Antibody changes against bacterial dihydrofolate reductase

Target, a bacterial dihydrofolate reductase: MRISTIAAVASNGVIGKDNGLVWSLPTDMRFFMETTAGHVVITGRKNYESIPEKYRPLKGRTNIVITRNRDYRAEGAIVVHDLRDALDKAHAMGETECFIIGGGQIYRHALVGNMVDTQYITHVDASPEGDAYYPENAWSNWSEEQLQSHDADEKHDHAYVIKRYERPSS

Starting antibody Fv: VH: EVQLVQSGAEVKKPGESLKISCKGSGYTFTEYTIHWVRQAPGQRLEWMGSINTFTGNPAYNQKFKDRFVFSLDTSVSTAYLQISSLKAEDTAVYYCARDRWFYLEYWGQGTTVTVSS VL: DIQMTQSPSSVSASVGDRVTITCSASQGILSMLNWYQQKPGKAPKLLIYHASKLQSGVPSRFSGSGSGTDFTLTISSLQPEDFATYYCQYSFSKPYTFGGGTKLEIK

In silico complex, binder last:
Amino acid sequence: MRISTIAAVASNGVIGKDNGLVWSLPTDMRFFMETTAGHVVITGRKNYESIPEKYRPLKGRTNIVITRNRDYRAEGAIVVHDLRDALDKAHAMGETECFIIGGGQIYRHALVGNMVDTQYITHVDASPEGDAYYPENAWSNWSEEQLQSHDADEKHDHAYVIKRYERPSS
Amino acid sequence: EVQLVQSGAEVKKPGESLKISCKGSGYTFTEYTIHWVRQAPGQRLEWMGSINTFTGNPAYNQKFKDRFVFSLDTSVSTAYLQISSLKAEDTAVYYCARDRWFYLEYWGQGTTVTVSS
Amino acid sequence: DIQMTQSPSSVSASVGDRVTITCSASQGILSMLNWYQQKPGKAPKLLIYHASKLQSGVPSRFSGSGSGTDFTLTISSLQPEDFATYYCQYSFSKPYTFGGGTKLEIK
Repeated sequence: MRISTIAAVASNGVIGKDNGLVWSLPTDMRFFMETTAGHVVITGRKNYESIPEKYRPLKGRTNIVITRNRDYRAEGAIVVHDLRDALDKAHAMGETECFIIGGGQIYRHALVGNMVDTQYITHVDASPEGDAYYPENAWSNWSEEQLQSHDADEKHDHAYVIKRYERPSS
Repeated sequence: EVQLVQSGAEVKKPGESLKISCKGSGYTFTEYTIHWVRQAPGQRLEWMGSINTFTGNPAYNQKFKDRFVFSLDTSVSTAYLQISSLKAEDTAVYYCARDRWFYLEYWGQGTTVTVSS
Repeated sequence: DIQMTQSPSSVSASVGDRVTITCSASQGILSMLNWYQQKPGKAPKLLIYHASKLQSGVPSRFSGSGSGTDFTLTISSLQPEDFATYYCQYSFSKPYTFGGGTKLEIK
């Protein structure tokens, strides 16, 4: 099973503030929805709760929510208590590529734990204030491919470039 | 305080080998990539490549894929540049630098290498 | 590979002058361009990162601007300690590339 992250990351590493997004990028959101469609998505509880309630769970995807709260319930989602359990459930379901969609602690656990095969990163041309960060060094020396670029416009707060980073074979 | 301290100047003959060290302090060594940058006398700065200090995976500028090897000893927070089969054109100052979000924030003092017969 | 064109290659100026150095990329690089100062016999020092962000401890007379393909470093009022070589650097994708440098000399 391929383990992938997918994230929008500012130039200064920010991915969020006050449990929310720091920008509006509709075409990047479309990339996220299309790329993860039909796959298992793995998220921490706080990141899951940052999704507007009417869009939870994300349709067309198996949603796995990680929380230490053993009494936590999320209708239509699978609740687990650590990242290894989430990965094991995705594998047992016959998943070929699962997506870790945040938040910052879950990204860090997966990347510091050297579990990730692929990182889909939207590099957002901004340096906002934030309290959630993507791990430094995470894509360093990974092979990279530019998938998409988009200028800032009426509907997009910032220019961005989407890259796919893949773990080096050696 | 973040510091990168490099090994001292080297004078070598063609065909010999050398190993330059770069010791990081004041931060978590494995959280930041180390880059190697060369500057021949009177020339521009030239990116040689980098090493991911967590995984140990190097990436080389194609010009430096031969005779140049990056390595680590994370137990002592040290990166190494090894140059084999030294040539006169390897005469340069070699810098290590620490990456952060696509910029080189901290630099070592440089190691002067002179290769002459 | 992205080509970086830095100009001028050298400039003579007097203390108090305003100096502008330019760097152009062969294709769009967002704001992923950095500026370094290097004095003879010394390691490079980061001045500006991500096109316009001033590194801690760098005097406010230094400023950077630009995005996409065209970038500038400006010194608003030149000081004696500013006579050095300046390099732009692209680092968004490998290989990372330094510009050719601009030598700033006393007139």

The site is mostly loops and strands. The heavy chain meets the stretch from Y134 to N141 and the helical V112, while the light chain meets S11, H123, D125, V161 and K163. Antibody residues carry H: or L:, target residues have no prefix, and numbering is sequential along each chain. All structures and shifts in binding are computed, with no experiment to confirm them. Each candidate is compared with the parent, the best design up to that point.

1. Q: How does A to S at position H:59 fare? A: It ranks lower. This CDR-H2 residue rests against N141 as either alanine or serine, and the added hydroxyl finds no hydrogen bond with the target. H:N52 gains contact with N141, but the bonds from H:T30 to N137 and from L:K94 to W142 disappear. The extra polarity seems to bring no return.

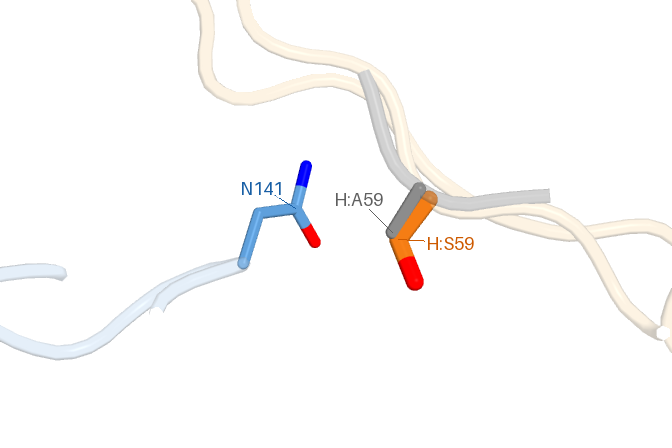
A to S at H:59 beside N141, with the old side chain gray, the new one orange and target residues blue. These views use one predicted model apiece and draw its polar contacts as dashes; the text follows the consensus of the predictions, so the two can differ.

2. Q: What follows from S to N at position L:31? A: Predicted binding is much weaker. In CDR-L1, the serine hydrogen-bonds to D125 through its side chain and backbone. With asparagine, no reliable bound arrangement emerges. A longer amide may be unable to reproduce the close fit of a small hydroxyl.

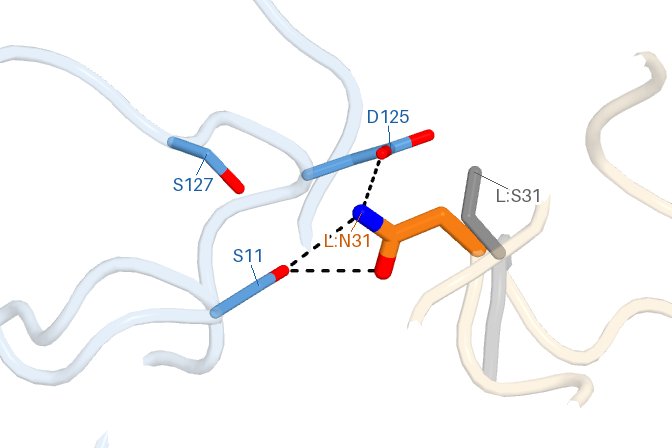
S to N at L:31, with the target's S11, D125 and S127.

3. Q: What does F to Y at position L:92 do? A: The calculation strongly disfavors it. This CDR-L3 ring lies against H123, V161 and K163, and its backbone bonds to K163. The tyrosine complex cannot be modelled with confidence. Its hydroxyl plausibly crowds the patch or becomes buried without a partner.

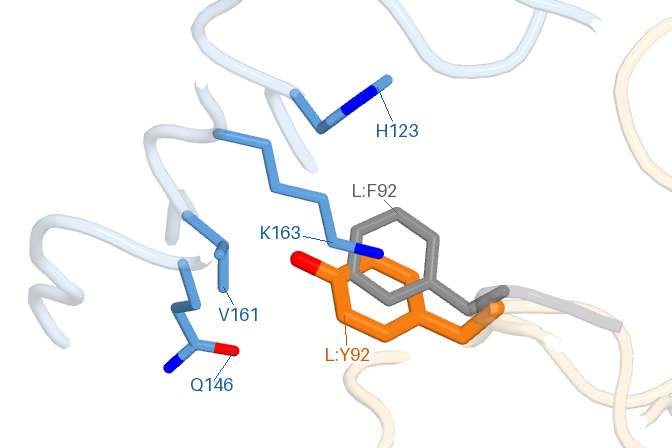
F to Y at L:92, among the target's H123, Q146, V161 and K163.

4. Q: How does Y to D at position H:32 compare with the parent? A: It ranks far lower. The CDR-H1 tyrosine leans on E136, whereas the aspartate candidate has no dependable placement on the target. Losing the broad ring and bringing a negative charge near a glutamate could both contribute.

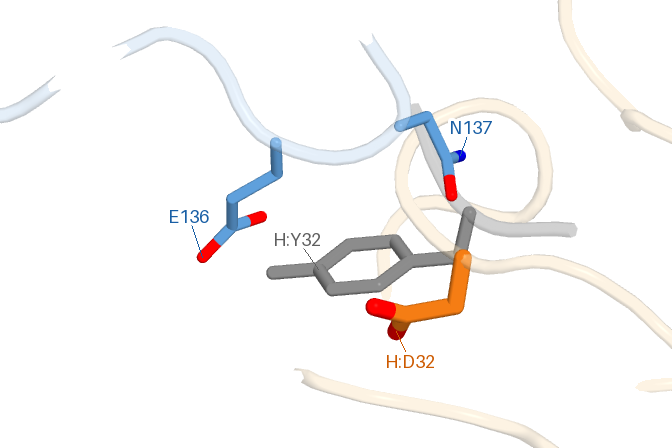
Y to D at H:32, near the target's E136 and N137.

5. Q: What is the effect of T to V at position H:33? A: It is predicted to be very harmful. The CDR-H1 threonine sits against S140 and hydrogen-bonds through its side chain to N137 and S140. Valine keeps only the backbone bond to N137, and bonds from H:T30, H:S50 and H:N52 also go. Since the side chains have similar shapes, the missing hydroxyl is the likely cause.

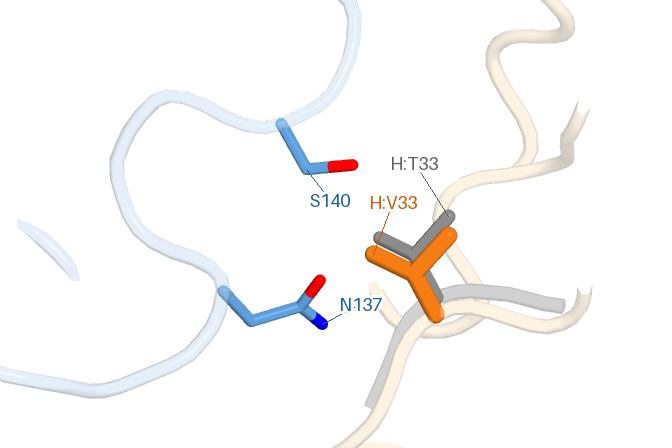
T to V at H:33, facing the target's N137 and S140.

6. Q: Where does S to T at position L:31 rank? A: It ranks below the parent. Threonine touches D125 and keeps the side-chain bond, but loses serine's backbone bond. L:M32 also leaves S11, and H:W101 leaves P135. Together with asparagine, this suggests that little room exists here, with even an added methyl disturbing the fit.

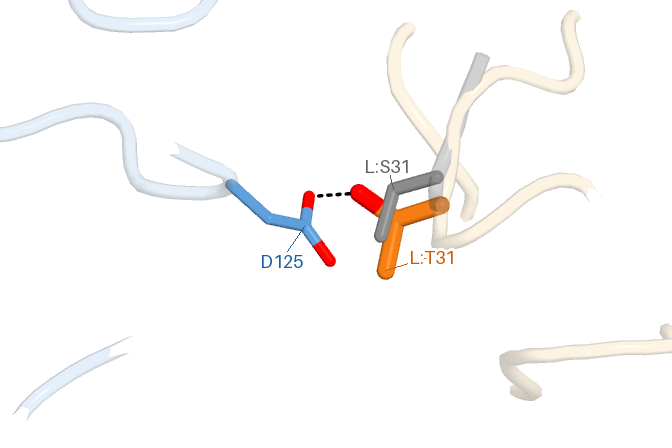
S to T at L:31, next to the target's D125.

7. Q: What happens with A to R at position H:59? A: Predicted binding is far weaker. Alanine fits against N141, while arginine yields no trustworthy model of the complex. A long, charged side chain probably cannot be accommodated. Given the serine result too, this spot appears to suit something small and nonpolar.

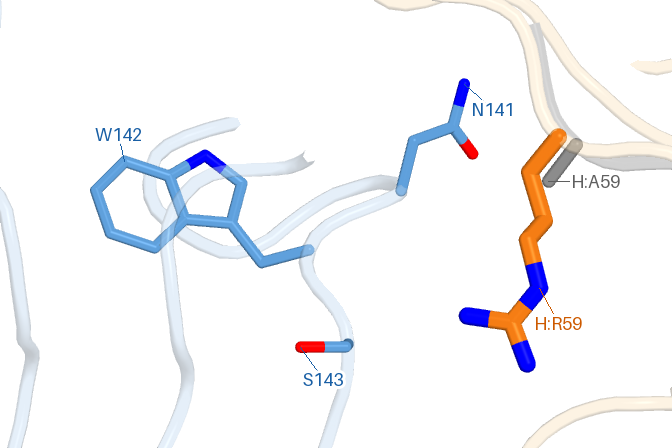
A to R at H:59, with the target's N141, W142 and S143.

8. Q: How is I to L at position H:51 judged? A: It is predicted to be harmless, with no clear gain, so the parent stays. Either side chain only grazes N141. Exchanging similar hydrophobic residues at this CDR-H2 position apparently matters little to the target.

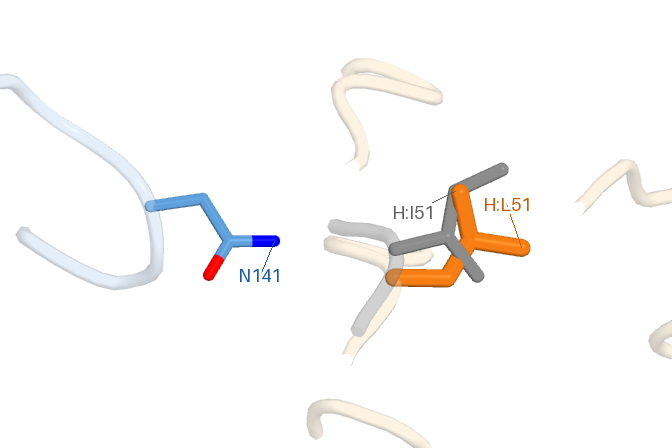
I to L at H:51, near the target's N141.

9. Q: What comes of M to I at position L:32? A: The calculation favors it, and this candidate becomes the parent. In CDR-L1, methionine presses against S11, which isoleucine only brushes. H:F102 loses contact with H123, and L:K94 loses its bond to the W142 backbone. These losses do not explain the gain. A less flexible, branched side chain might steady the loop, but that is conjecture.

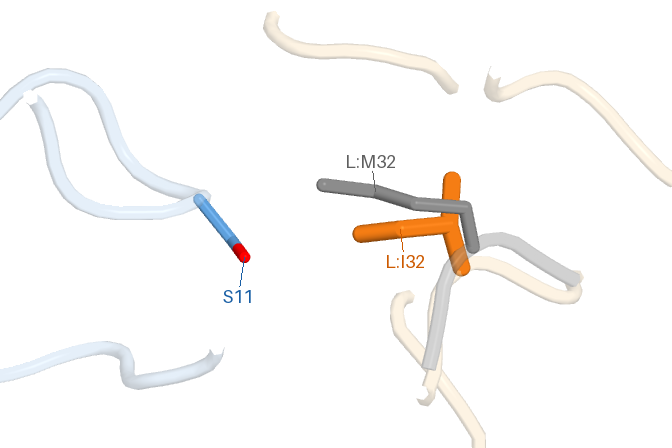
M to I at L:32, beside the target's S11.

10. Q: How does D to E at position H:99 fare? A: Predicted binding is stronger, and the change joins L:I32 in the new parent. Neither acid makes a persistent contact with the target, so the contacts offer no explanation. Glutamate keeps the charge with a longer reach, and may help position the neighboring CDR-H3 residues H:R100 and H:W101, which engage E136.

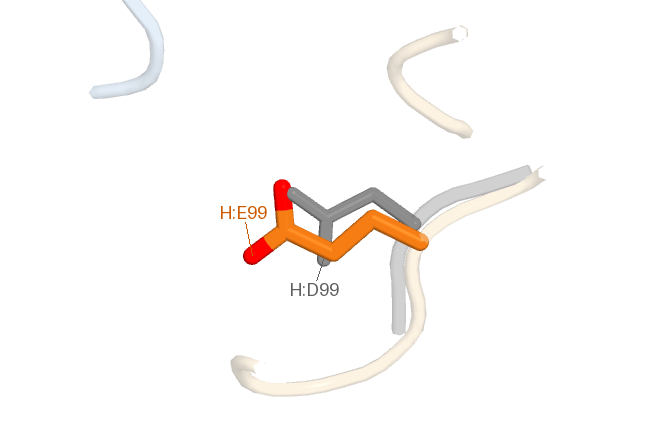
D to E at H:99, with no target residue close enough to be drawn.

11. Q: What does S to G at position H:50 do? A: It ranks far below the parent. The CDR-H2 serine hydrogen-bonds to N141 through its side chain and backbone, while glycine hardly reaches that residue. L:H50 also loses its bond to S127. H:T33 regains bonds to N137 and H:F102 returns to H123, but these apparently cannot make up for the lost hold on N141.

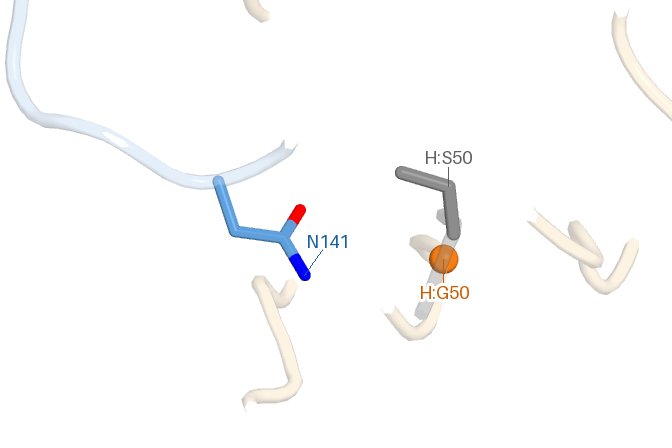
S to G at H:50, facing the target's N141.

12. Q: What follows from F to N at position H:54? A: The change is strongly disfavored by the calculation. Phenylalanine in CDR-H2 makes a hydrophobic contact with V112, whereas asparagine merely skims L111, V112 and N137. H:N52 gains a bond to N137, yet that seems a poor substitute for a large ring covering a nonpolar patch.

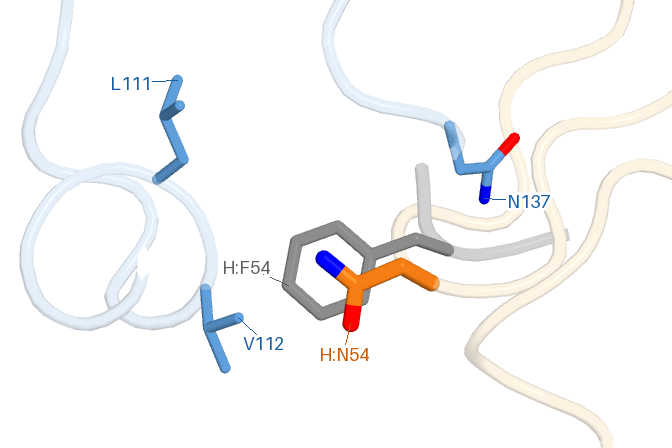
F to N at H:54, with the target's L111, V112 and N137.

13. Q: What is the effect of K to R at position L:53? A: Predicted binding is essentially unchanged, and the parent is retained. Both basic side chains sit in CDR-L2 at the fringe of the site, in glancing contact with S127. The bond from L:H50 to S127 disappears at no evident cost.

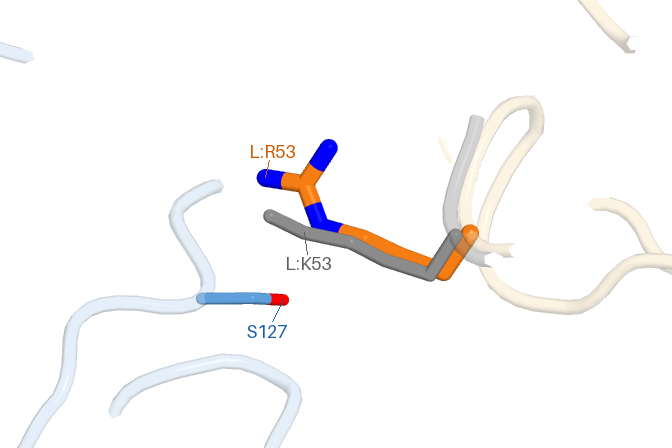
K to R at L:53, near the target's S127.

14. Q: Where does F to Y at position H:102 rank? A: It ranks about level with the parent, which stays. This CDR-H3 ring remains against W139 and adds a hydrogen bond to it, while H:F54 gains contact with N114. The new bond may only repay the cost of stripping water from the hydroxyl. Unlike L:92, this position tolerates tyrosine.

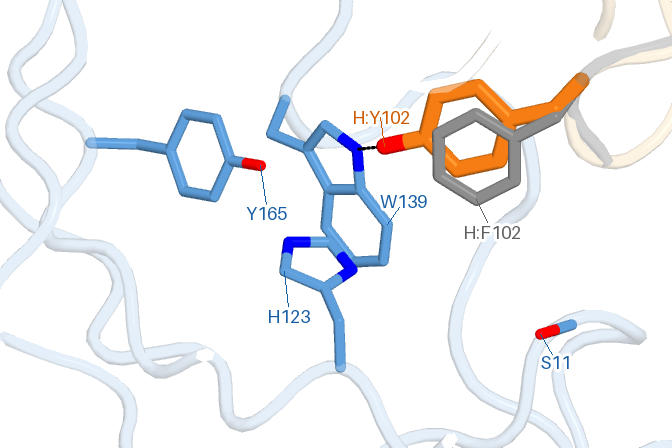
F to Y at H:102, among the target's S11, H123, W139 and Y165.

The best design overall is candidate 10, carrying M to I at position L:32 and D to E at position H:99. It ranks far higher than the start, and its interface is predicted with confidence.

Final sequence: VH: EVQLVQSGAEVKKPGESLKISCKGSGYTFTEYTIHWVRQAPGQRLEWMGSINTFTGNPAYNQKFKDRFVFSLDTSVSTAYLQISSLKAEDTAVYYCARERWFYLEYWGQGTTVTVSS VL: DIQMTQSPSSVSASVGDRVTITCSASQGILSILNWYQQKPGKAPKLLIYHASKLQSGVPSRFSGSGSGTDFTLTISSLQPEDFATYYCQYSFSKPYTFGGGTKLEIK

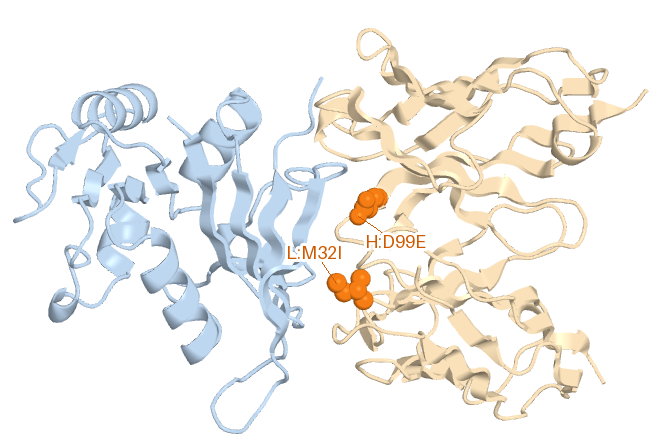
The whole final complex, with the target pale blue, the antibody pale orange and the side chains that differ from the start as orange spheres.

For this target, the predictions favor small hydroxyl side chains facing polar residues: H:T33 at S140, H:S50 at N141 and L:S31 at D125. They also favor aromatic rings at H:Y32 against E136, H:F54 against V112, and L:F92 against H123, V161 and K163, along with a compact alanine at H:59. In the model, H:W101 lies against N12, G13, Y134 to E136 and W139, and H:R100 forms a salt bridge with E136, though neither position is varied here.

Away from the closest contacts, the calculation prefers isoleucine at L:32 and glutamate at H:99, and it accepts conservative changes at H:51, L:53 and H:102. The predictions advise against added bulk at L:31 or H:59, a hydroxyl on the L:92 ring, aspartate at H:32 near E136, a small polar residue at H:54, and removing the hydroxyl at H:33 or H:50.